# Minibinder variants against ornithine aminotransferase

The target was ornithine aminotransferase from Actinomycetes.

Target sequence: MSKTKDIRQSVDAELVFDPLVDATDITVHNLAGEVRLTGTVPSYLQYLEAAAAAQRVAGVTKVHNNLEVVLPPVHERDDATLAETANSVLLMNIAVPVGVEATASNGNLKLTGVVRYGSERRAAEDAVAGLTGVRGIKNKIEISDDADPVDVTLLVSDALDRNALILDDSEVVVTTDGNTVVLTGHVRTSAEHDAVIAAAWMAPGVYDVRDDLYITG

Starting binder: GKEEKLEALEARHEAFVEEAKENFKEKMKLLGFSDEQAEEMAYQNLGNLSKYYDAIRDFIEDNF

All structures and effects on binding described here were predicted by computation, and none was measured in a laboratory.

## Step 1: L46Y

Binder L46, in helix 2, only grazed target I94. Replacing it with tyrosine left predicted affinity about the same, and the starting design remained the template. Y46 found no steady partner, suggesting that the position lay too far toward the edge for a ring to help.

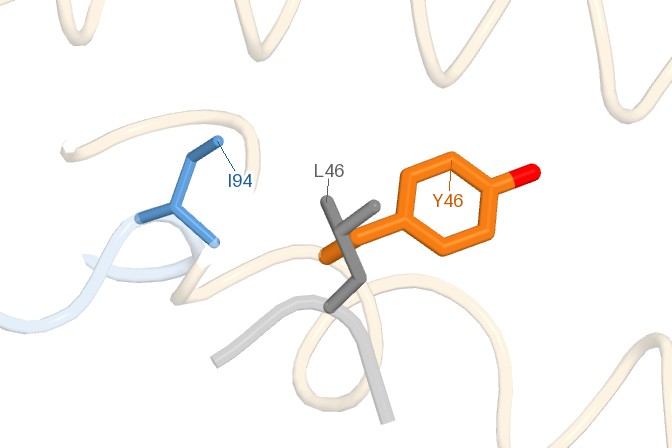
L46Y near target I94, with the old side chain in gray, the new one in orange and the target in blue. Here and below, any dashes link polar atoms that lie close in one sampled model; some don't hold up in repeat predictions, and the text doesn't count them.

## Step 2: A20I

Isoleucine replaced A20, a helix 1 residue in faint contact with target I94. The variant scored below the template and was dropped. It could not be placed reliably on the target; perhaps a branched side chain needed more room than the alanine methyl had occupied.

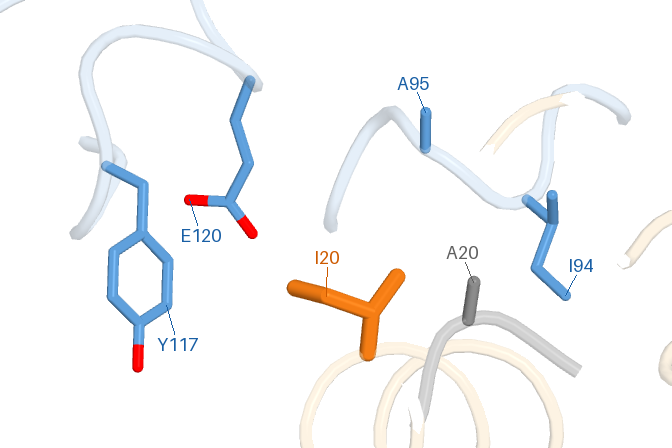
A20I among target I94, A95, Y117 and E120.

## Step 3: A55G

In helix 2, A55 rested against target D194. With glycine there, the modelled interaction got weaker, so alanine stayed. No dependable binding arrangement emerged. Losing the methyl probably cost both a small contact and some helix stability, since glycine makes the backbone more flexible.

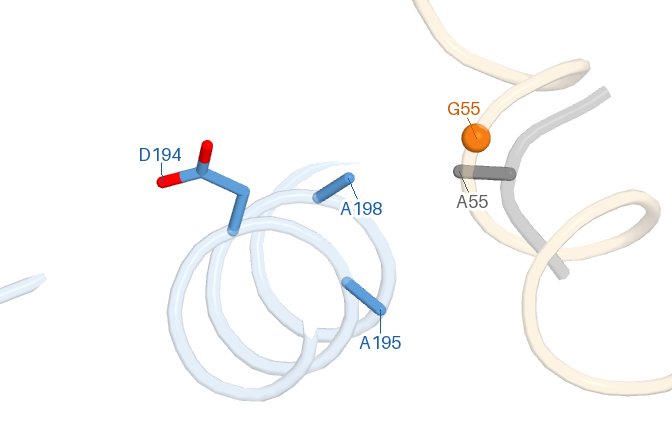
A55G beside target D194, A195 and A198.

## Step 4: E26I

E26 in helix 1, which brushed target V98, became isoleucine. The modelled interface improved, and this variant became the template. I26 still only brushed V98, but binder N23 now lay against target P97 and hydrogen-bonded to the V98 backbone, while binder I56 reached target A195. An uncharged side chain may have let the helix settle better beside this nonpolar loop.

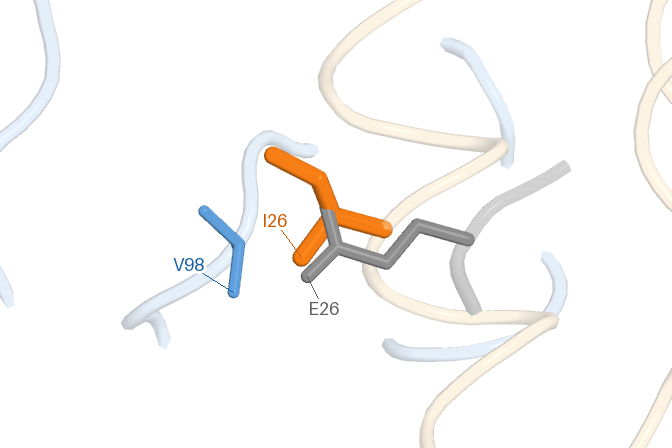
E26I next to target V98.

## Step 5: K27T

Threonine replaced K27 of helix 1, which hydrogen-bonded to the backbone of target L90, L91, N93 and V96 and leaned on L91 and V98. Predicted affinity was far lower, and the edit was discarded.

T27 kept the nonpolar contacts but none of those hydrogen bonds. Binder N23 also lost its hold on the loop and binder F16 left target E120, although binder K5 gained a bond to the target R162 backbone. Lysine's long chain likely delivered its charged amine to a cluster of carbonyls beyond threonine's reach.

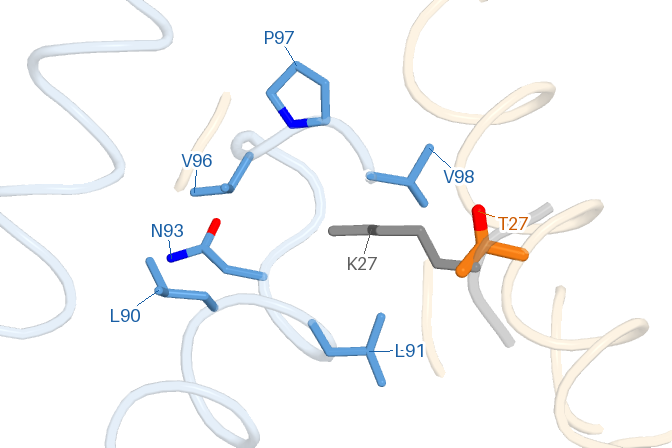
K27T with target L90, L91, N93, V96, P97 and V98.

## Step 6: Y52H

Y52 in helix 2 lay across target S119, A198, W201 and M202. The histidine variant scored about level with the template, which kept its tyrosine. H52 gave up S119 but held the other partners, so a smaller flat ring appeared sufficient for this largely nonpolar patch.

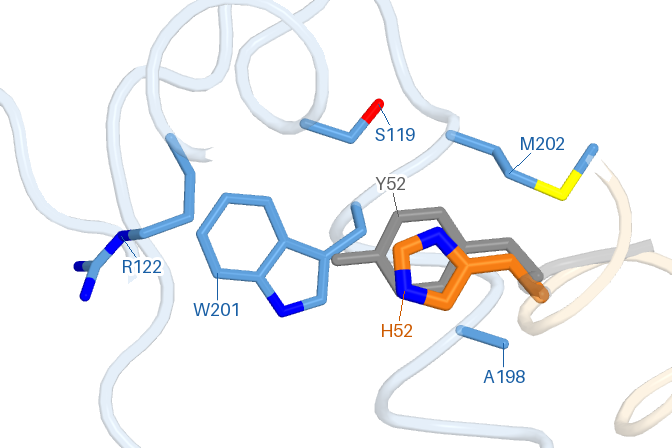
Y52H facing target S119, R122, A198, W201 and M202.

## Step 7: N45I

This edit put isoleucine in place of N45, which touched target I94 from helix 2. The modelled interface deteriorated sharply, and N45 was retained. The binder's placement became uncertain, leaving no contacts to interpret. Although the neighbor was hydrophobic, branching close to the backbone may have been a poor fit, or the amide may have helped the binder hold its shape.

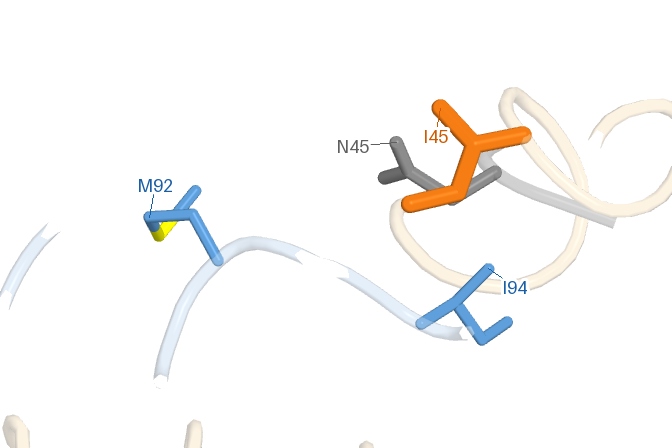
N45I near target M92 and I94.

## Step 8: F64I

The binder's C-terminal F64, just beyond helix 2, sat against target A164. Isoleucine there gave higher predicted affinity and joined E26I in the template. I64 touched the same alanine, so the contacts did not explain the gain. A more compact side chain may simply have suited this loop.

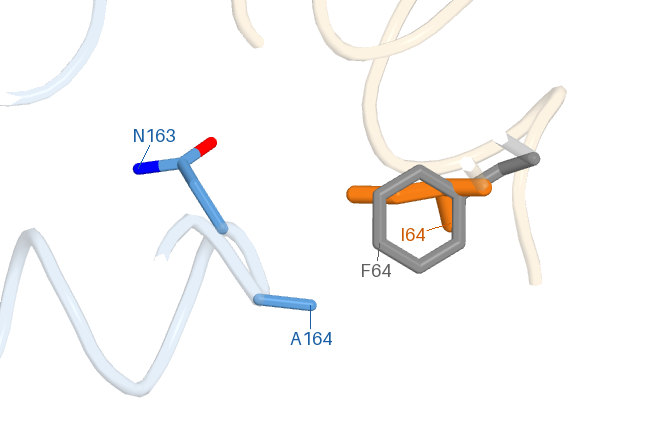
F64I alongside target N163 and A164.

## Step 9: L49F

L49 of helix 2, nestled against target I94 and A95, was changed to phenylalanine. The variant scored far below the template and was set aside. No trustworthy complex was predicted. The larger, rigid ring plausibly crowded the target loop where leucine had fitted.

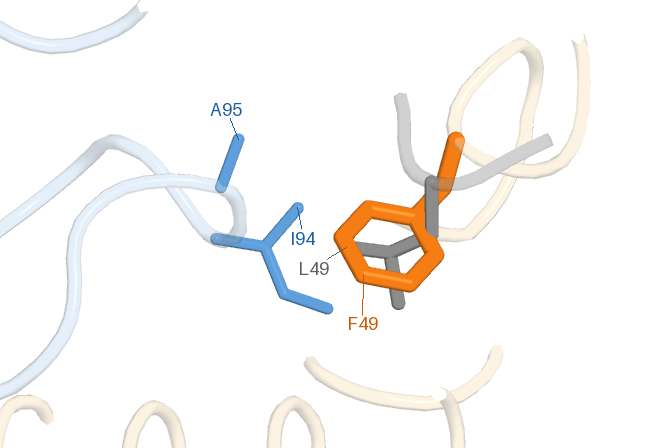
L49F against target I94 and A95.

## Step 10: R12W

R12 in helix 1 touched target M202 and hydrogen-bonded to its backbone, but also sat near the like charge of target R162. With tryptophan, the modelled interaction was essentially unchanged, and so the template stood. W12 kept only the packing against M202. Relief from repulsion may have offset the lost hydrogen bond.

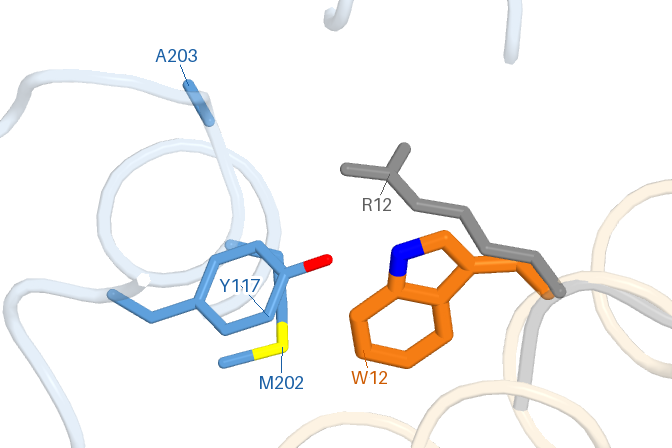
R12W with target Y117, M202 and A203.

## Step 11: M28F

Phenylalanine replaced M28, the helix 1 residue resting on target M92. The modelled interaction got much weaker, so methionine was kept. F28 still met M92, and the contacts offered no clear cause. One possibility is that flexible methionine adapted to a space that a stiff ring could not.

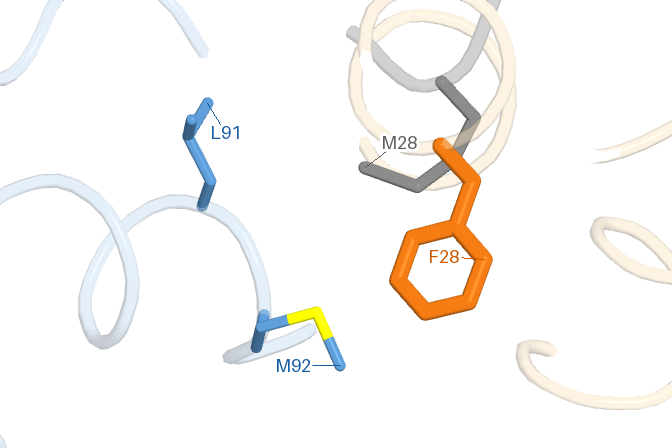
M28F beside target L91 and M92.

## Step 12: Y52I

Binder Y52, still covering target S119, A198, W201 and M202, was next exchanged for isoleucine. Predicted affinity was far lower than the template's, and the edit went no further. The variant had no well-defined position on the target. Given that histidine had been tolerated, a flat shape seemed to matter more here than hydrophobicity alone.

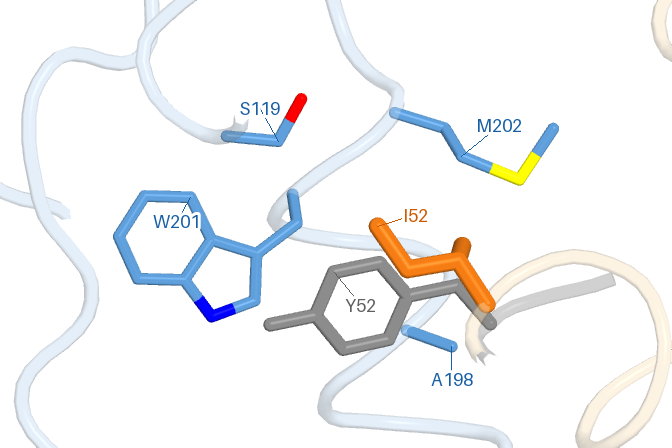
Y52I opposite target S119, A198, W201 and M202.

## Step 13: F59W

F59 in helix 2 sat among target L165, L167, A191, E192 and A195. When it was enlarged to tryptophan, the modelled interface deteriorated, and phenylalanine stayed.

W59 kept the same partners, but other contacts shifted. Binder I56 lost target A195, binder K5 traded packing on target N163 for a bond to the R162 backbone, and binder R12 no longer sat near that arginine. The bigger ring may have nudged this end of the binder out of position.

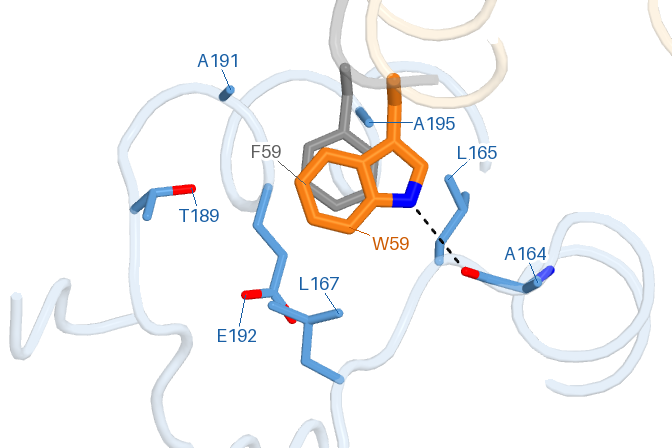
F59W surrounded by target L165, L167, A191, E192 and A195.

## Step 14: N23S

In the current template's model, N23 of helix 1 only skimmed target V98, without the hydrogen bond seen in step 4. Serine made the modelled interaction stronger, and the edit was carried forward. S23 hydrogen-bonded to the V98 backbone, and its shorter side chain probably matched that distance more comfortably.

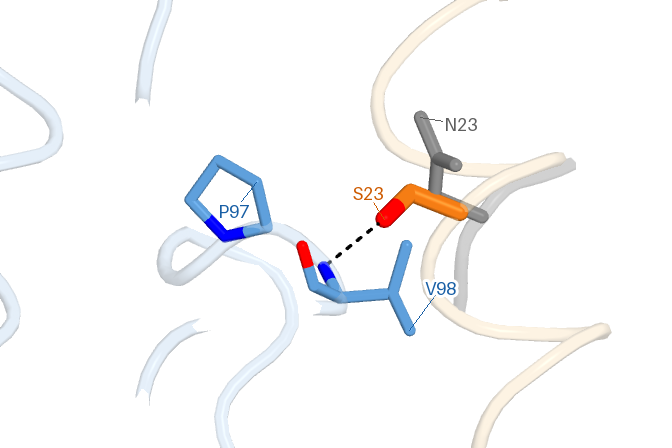
N23S next to target P97 and V98.

## Step 15: Y52D

Aspartate replaced binder Y52, removing the ring that contacted target S119, A198, W201 and M202. This variant scored below the template and was not adopted.

D52 kept A198 and M202, lost S119 and W201, and formed a salt bridge with target R122. Binder L9, E19 and S23 gained packing on target M202, R116 and P97, respectively. The charge pair may have partly compensated for the missing ring, which would fit a milder loss than with isoleucine.

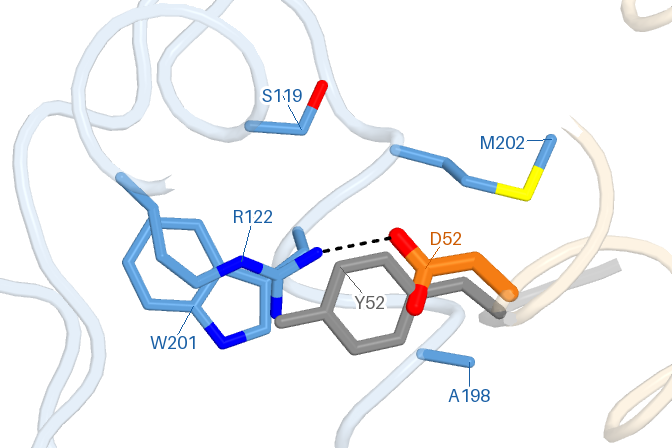
Y52D among target S119, R122, A198, W201 and M202.

## The design with N23S/E26I/F64I

The best design overall carried N23S/E26I/F64I. It scored far above the start, and its interface was predicted with confidence.

Final binder: GKEEKLEALEARHEAFVEEAKESFKIKMKLLGFSDEQAEEMAYQNLGNLSKYYDAIRDFIEDNI

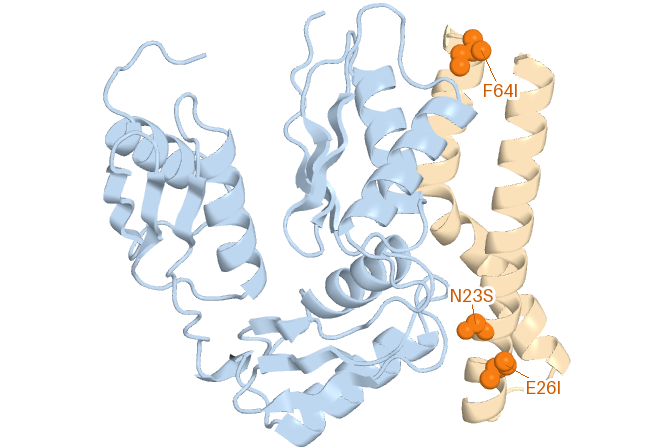
The whole complex, with the target in pale blue, the binder in pale orange and the N23S/E26I/F64I side chains as orange spheres.

## What this target wants from a binder

Along target L90 to V98, the predictions favored hydrogen bonds to the backbone from binder K27 and a short polar residue, serine, at 23. They also favored close packing by binder M28, N45 and L49, with little bulk at 20 and isoleucine over glutamate at 26.

Along the target helix from A191 to M202, they favored a flat ring at binder position 52, either tyrosine or histidine, alanine over glycine at 55, and phenylalanine at 59. Isoleucine was preferred at 64, against target A164. Binder F16, F24 and I56, and the salt bridge from binder E19 to target R116, were also part of the modelled interface but were never varied. Binder positions 12 and 46 each tolerated an aromatic replacement without gain.

The predictions argued against shortening binder K27, removing the ring at 52, placing isoleucine at 20 or 45, and adding aromatic bulk at 28, 49 or 59. Matching the target's shape and exposed backbone appeared to count for more than adding hydrophobic surface.